Q: The target is a bacterial FeS cluster biogenesis domain-containing protein.

Target sequence: MFGLTTDEVKVTAAAREHLKRVVGGHAGLRLMILKGKGCGGNEYDLRGVTNDTIDPTDDRLEVEEGLTIFIPKTDVLMLFGTTIDYVEDSVGNRRIEIINPNEKGKCGCGLSVSF

Starting minibinder: SREEEVEAVIRALEEVLRRHARSMSRMEKLELFQEAFLRLEDAGAISRRVMERMLRIAARYDPELYRILREFYDRYLAEASQ

A: All structures and binding effects here are computed predictions, with no experimental test behind them.

Q: The first trial swaps binder Leu69 to Phe and Arg75 to Gln, in helix 4. Leu69 touches target Leu77, while Arg75 engages target Phe2, Gly3 and Glu8. What happens?

A: Predicted affinity falls sharply, and no reliable pose emerges. Losing arginine's salt bridge to Glu8 or crowding Leu77 could be responsible.

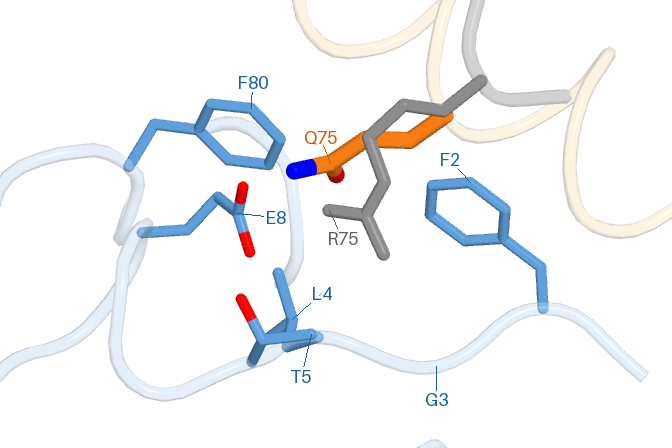
Arg75 to Gln is overlaid on the earlier pose near target Phe2, Gly3 and Glu8, with the old side chain gray, the new orange and target residues blue. These views use one predicted model apiece and draw its polar contacts as dashes; only those that persist from model to model count as bonds in the text.

Q: What about Glu64 to Gln, at a helix 4 position without lasting target contact?

A: Predicted affinity rises, making this the running best. Gln64 also stays clear, but binder Gln34 gains a hydrogen bond to target Leu77's backbone, suggesting an indirect effect.

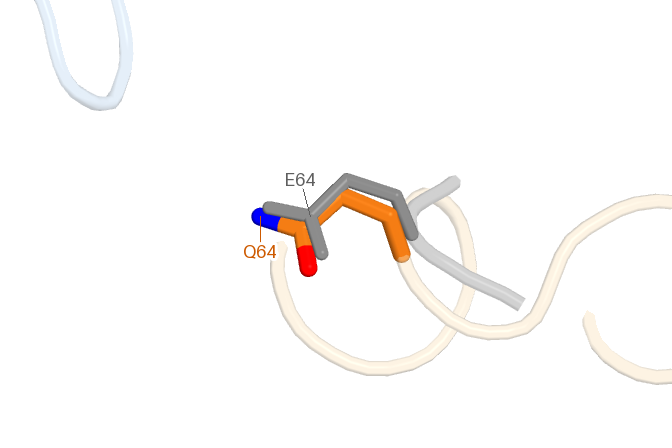
Glu64 to Gln is shown with no target residue nearby.

Q: And Ile68 to Ala with Arg75 to His? Ile68 rests on target Phe80, and Arg75 pairs with target Glu8.

A: The calculation strongly disfavors them and cannot place the binder confidently. Both shorter side chains may fail to reach their partners.

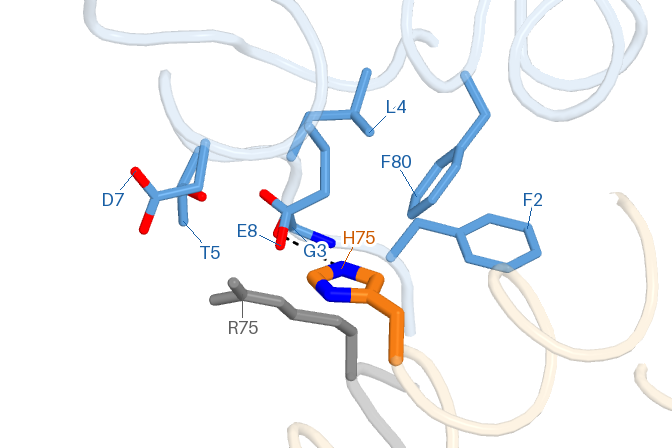
Arg75 to His is shown near target Phe2, Gly3 and Glu8.

Q: Glu31, in helix 2, forms a salt bridge with target Lys35. Binder Glu71 touches target Phe80 near target Glu8. How do Glu31 to Val and Glu71 to Met fare?

A: Predicted affinity is much lower, with no dependable pose. The lost salt bridge is a plausible cause, though neither swap is isolated.

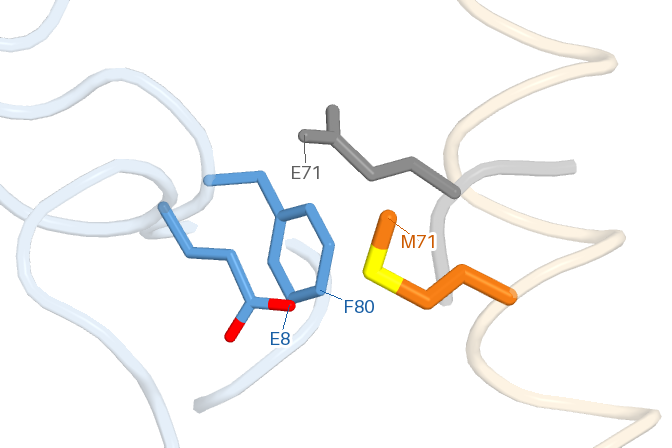
Glu71 to Met is shown beside target Glu8 and Phe80.

Q: What of Leu30 to Tyr and Leu38 to Met, in helix 2? Leu30 nestles against target Leu77, Met78 and Asn102, and Leu38 against target Lys73 and Thr74.

A: They are predicted to weaken binding greatly, leaving the pose uncertain. Tyrosine may be too bulky for leucine's niche.

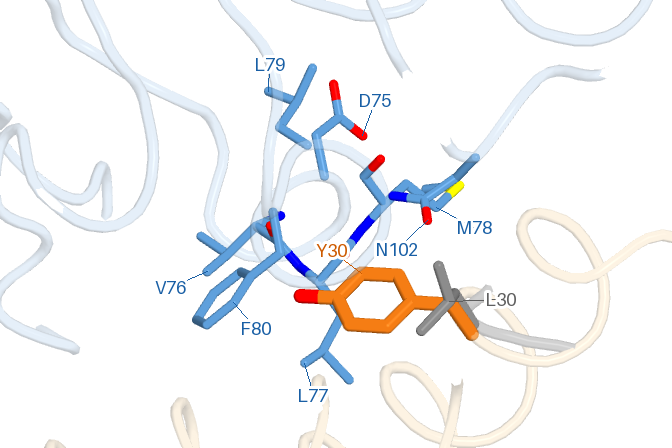
Leu30 to Tyr is overlaid on the earlier pose near target Leu77, Met78 and Asn102.

Q: Pro63, in helix 4, has no persistent target contact. Does Pro63 to Ala matter?

A: It is predicted to be harmful. Ala63 adds no contact, and binder Gln34 loses its bond to target Leu77. Proline may help position the helix.

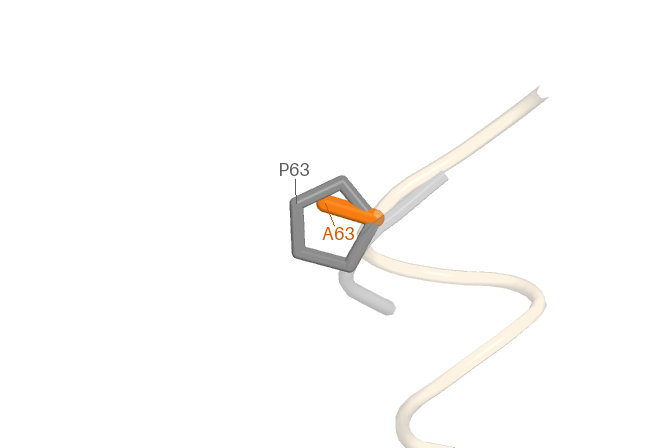
Pro63 to Ala is shown with no target residue nearby.

Q: Next come Phe33 to Met and Leu38 to Asn, in helix 2. Phe33 grazes target Leu77, and Leu38 meets target Lys73 and Thr74. The result?

A: The calculation favors the pair, which joins the running best. Met33 remains marginal, while Asn38 hydrogen-bonds to Lys73's backbone and binder Asp42 gains a salt bridge with that lysine. This patch seems to suit polar partners.

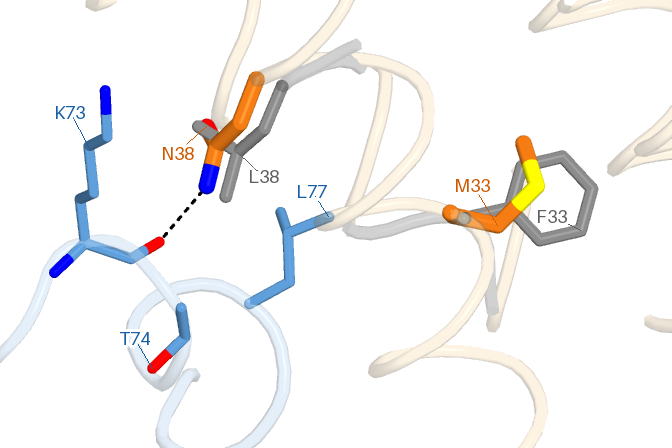
Leu38 to Asn and Phe33 to Met are shown with target Lys73, Thr74 and Leu77.

Q: How about Leu30 to Tyr with Ile68 to Val? Leu30 occupies its niche by target Met78, and Ile68 now touches target Leu77 and Phe80.

A: Predicted affinity falls steeply. Val68 keeps those contacts and Tyr30 hydrogen-bonds to target Asn102, but binder Met27 loses target Asn102 and Glu103. The ring may gain its bond at a neighbor's expense.

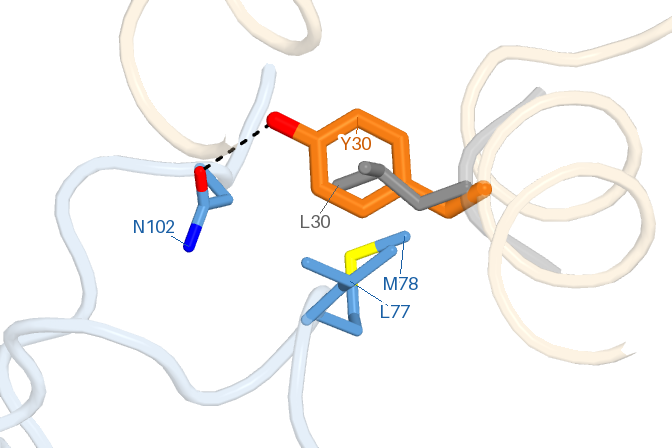
Leu30 to Tyr is shown among target Leu77, Met78 and Asn102.

Q: And Met27 to Ile alone, where helix 2 meets target Met78, Asn102 and Glu103?

A: Predicted affinity is lower. Ile27 retains these partners and adds a backbone hydrogen bond with Asn102, but binder Ile68 leaves target Leu77. A branched side chain may fit less comfortably than flexible methionine.

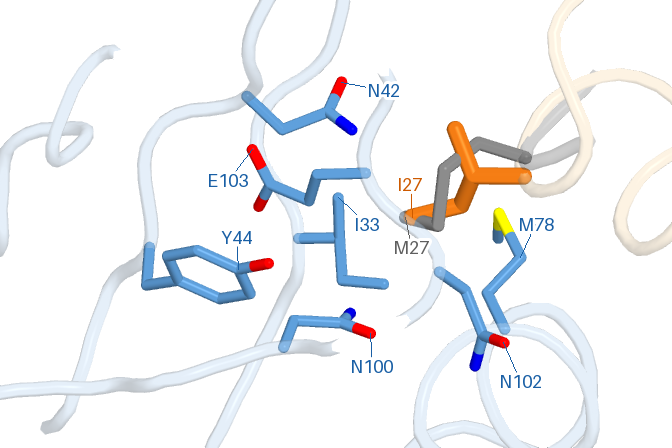
Met27 to Ile is shown near target Met78, Asn102 and Glu103.

Q: Suppose Leu30 to Tyr comes with Ile68 to Leu, both at positions touching target Leu77?

A: That is predicted to be very harmful, with no trustworthy pose. Tyr30 recurs alongside different swaps with the same outcome, making it the likely cause.

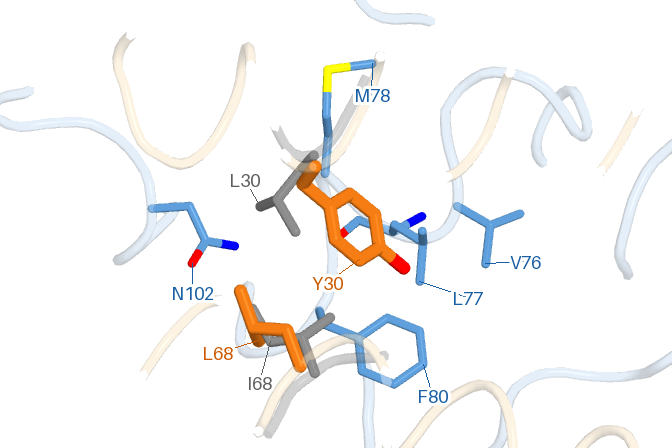
Leu30 to Tyr and Ile68 to Leu are overlaid on the earlier pose near target Leu77, Met78 and Phe80.

Q: Met51, in helix 3, lacks a regular partner, while Tyr76, in helix 4, touches target Phe2. What do Met51 to Phe and Tyr76 to Phe do?

A: They are predicted to strengthen binding and enter the running best. Both new rings contact Phe2, as does binder Phe37, suggesting a useful hydrophobic cluster.

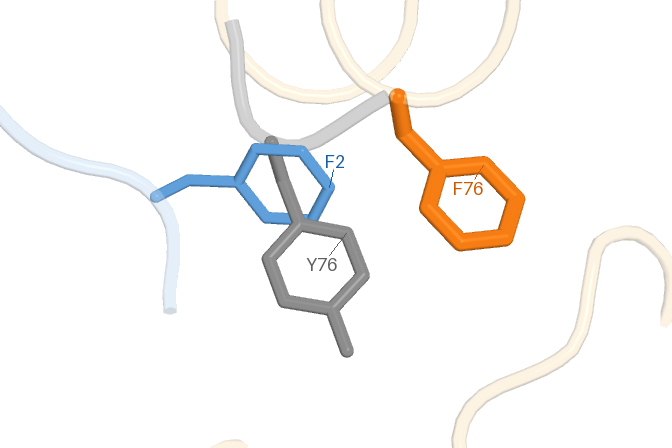
Tyr76 to Phe is shown by target Phe2, with the old binder overlaid on the new pose.

Q: What about Ser23 to Arg and Glu71 to Val? Ser23, in helix 1, has no stable contact; Glu71 lies on target Phe80 near target Glu8.

A: Predicted affinity is higher, and both carry forward. Arg23 only brushes target Cys107 and Gly108. Val71 keeps the Phe80 contact and probably relieves repulsion from Glu8, though the swaps' contributions cannot be separated.

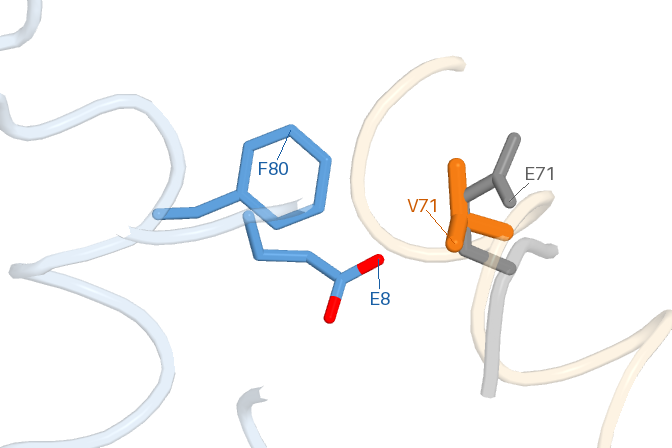
Glu71 to Val is shown beside target Glu8 and Phe80.

Q: Then Arg23 to Lys, at that glancing contact, with Phe37 to Tyr, where helix 2 meets target Phe2?

A: Predicted affinity is about the same, so the running best stands. Lys23 has no lasting contact, and Tyr37 preserves the packing on Phe2, apparently tolerating the added hydroxyl.

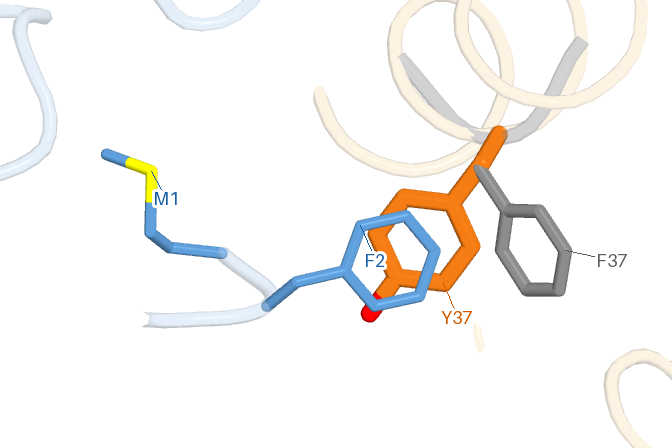
Phe37 to Tyr is shown with target Met1 and Phe2.

Q: And Val9 to Leu with Leu13 to Thr, helix 1 positions without consistent target contact?

A: They are predicted to be harmless but are not kept. Neither new residue engages the target, which probably explains the indifference.

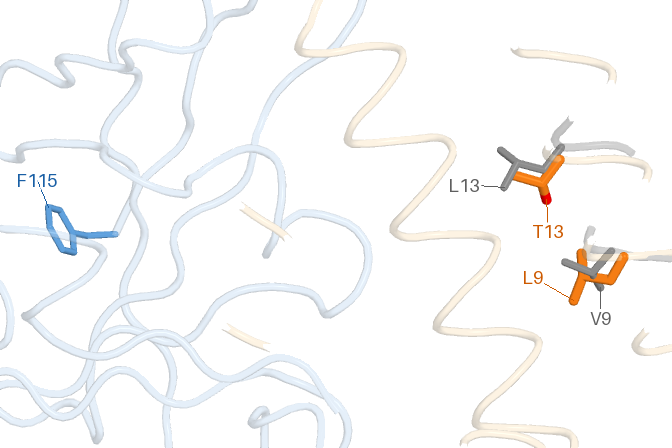
Val9 to Leu and Leu13 to Thr are shown with target Phe115.

Q: Binder Met27 and Leu30 both touch target Met78 and Asn102. What follows from Met27 to Ile and Leu30 to Asp?

A: Predicted affinity falls a long way. The binder shifts, with Ile27 meeting target Lys35, Met78 and Phe115. Asp30 puts a charge against hydrophobic target Leu77 and Met78, probably adding to isoleucine's own cost.

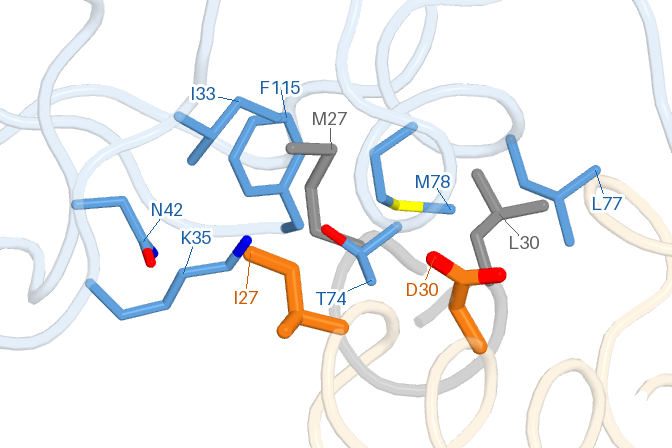
Met27 to Ile and Leu30 to Asp are shown near target Lys35, Leu77, Met78 and Phe115.

Q: What of Asp42 to Asn and Arg75 to Glu? The originals form salt bridges with target Lys73 and Glu8, respectively.

A: The calculation disfavors this pair. Both bridges vanish, and Glu75 faces Glu8's like charge, so the cost is probably electrostatic.

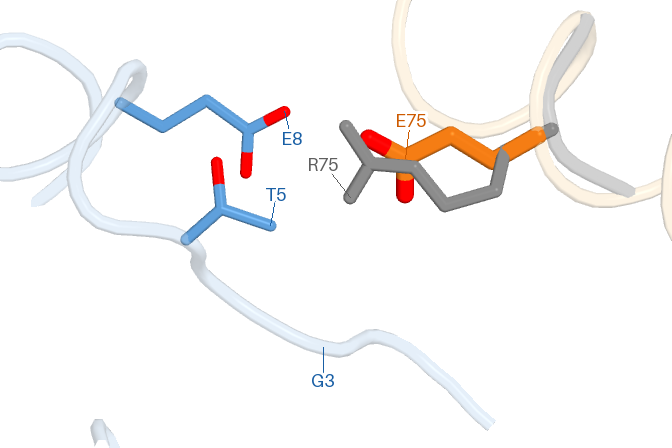
Arg75 to Glu is shown near target Gly3, Thr5 and Glu8.

Q: Ile46, in a binder loop, leans on target Met1. How does Ile46 to Met do?

A: Predicted affinity hardly moves, and isoleucine stays. Met46 holds the same contact, so either hydrophobic side chain seems adequate.

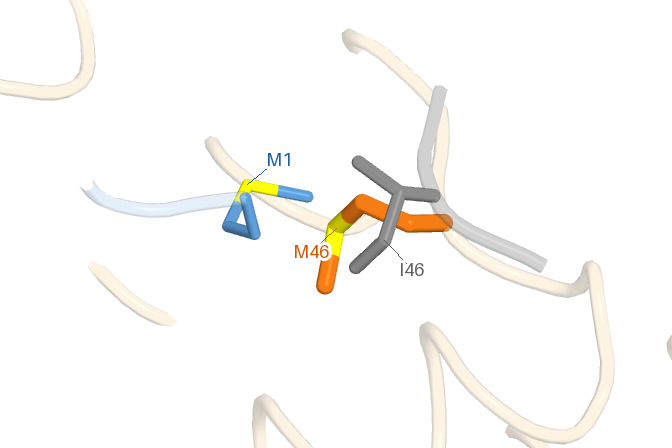
Ile46 to Met is shown beside target Met1.

Q: And Glu35 to Met with Phe76 to Gln? Glu35, in helix 2, touches target Phe115, and Phe76 now skims target Met1.

A: They are predicted to weaken binding. Met35 disengages and Gln76 only grazes target Phe2, which loses binder Gln34 and Phe37. The cluster there may loosen.

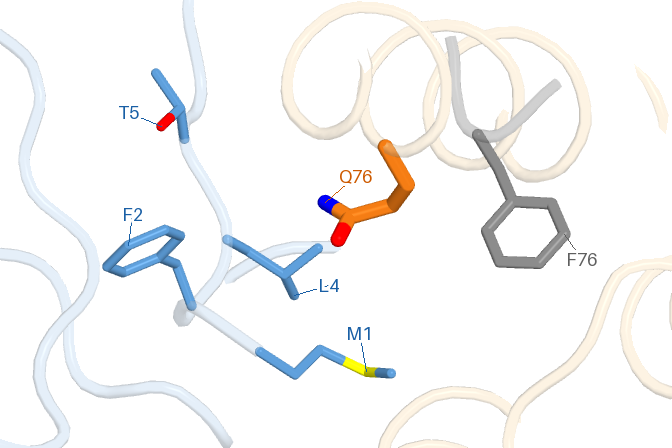
Phe76 to Gln is shown near target Met1 and Phe2.

Q: What about Gln34 to Trp and Phe72 to Tyr? Gln34 hydrogen-bonds to the target backbone at Lys73 and Leu77; Phe72 contacts target Phe2, Leu77 and Phe80.

A: Predicted affinity is far lower, and no convincing pose appears. Tryptophan probably cannot reproduce glutamine's bonds, and tyrosine may bury a hydroxyl in a hydrophobic patch.

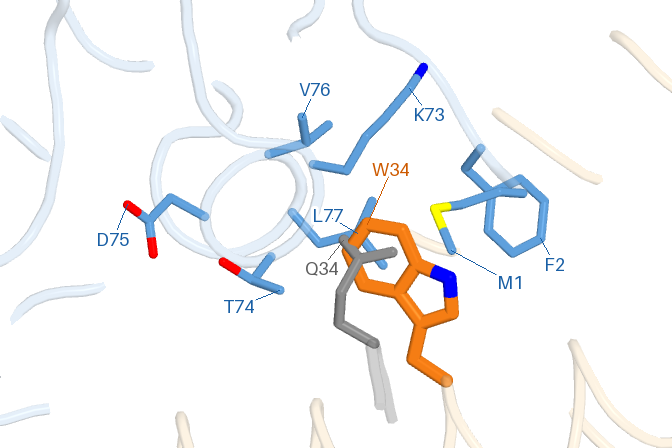
Gln34 to Trp is shown near target Phe2, Lys73, Thr74 and Leu77.

Q: Which design is best overall?

A: The one combining Ser23 to Arg, Phe33 to Met, Leu38 to Asn, Met51 to Phe, Glu64 to Gln, Glu71 to Val and Tyr76 to Phe. Its predicted affinity is far higher than the starting design's, with a confidently modeled interface.

Final sequence: SREEEVEAVIRALEEVLRRHARRMSRMEKLELMQEAFNRLEDAGAISRRVFERMLRIAARYDPQLYRILRVFYDRFLAEASQ

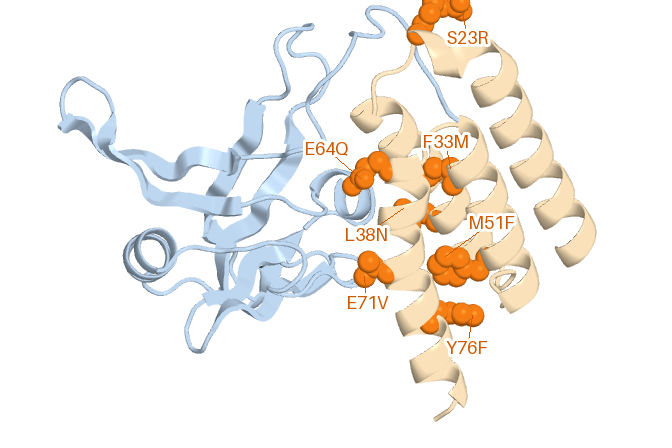
The final complex shows the target in pale blue and the binder in pale orange, with changed side chains as orange spheres.

Q: What does this target want from a binder?

A: The predictions favor hydrophobic packing from helices 2 and 4: binder Met27 and Leu30 on target Met78, and binder Ile68, Leu69, Val71 and Phe72 across target Leu77 and Phe80. Around target Met1 and Phe2, they favor binder rings at 37, 51 and 76 and a hydrophobic residue at 46.

They also favor matched polar partners: binder Gln34 and Asn38 bonding to the target backbone, and binder Glu31, Asp42 and Arg75 opposite target Lys35, Lys73 and Glu8, respectively.

In the binder, they disfavor isoleucine at 27 and alanine at 63. Tyrosine or aspartate at 30, and replacing Arg75, also look worth avoiding, though that evidence comes from paired swaps.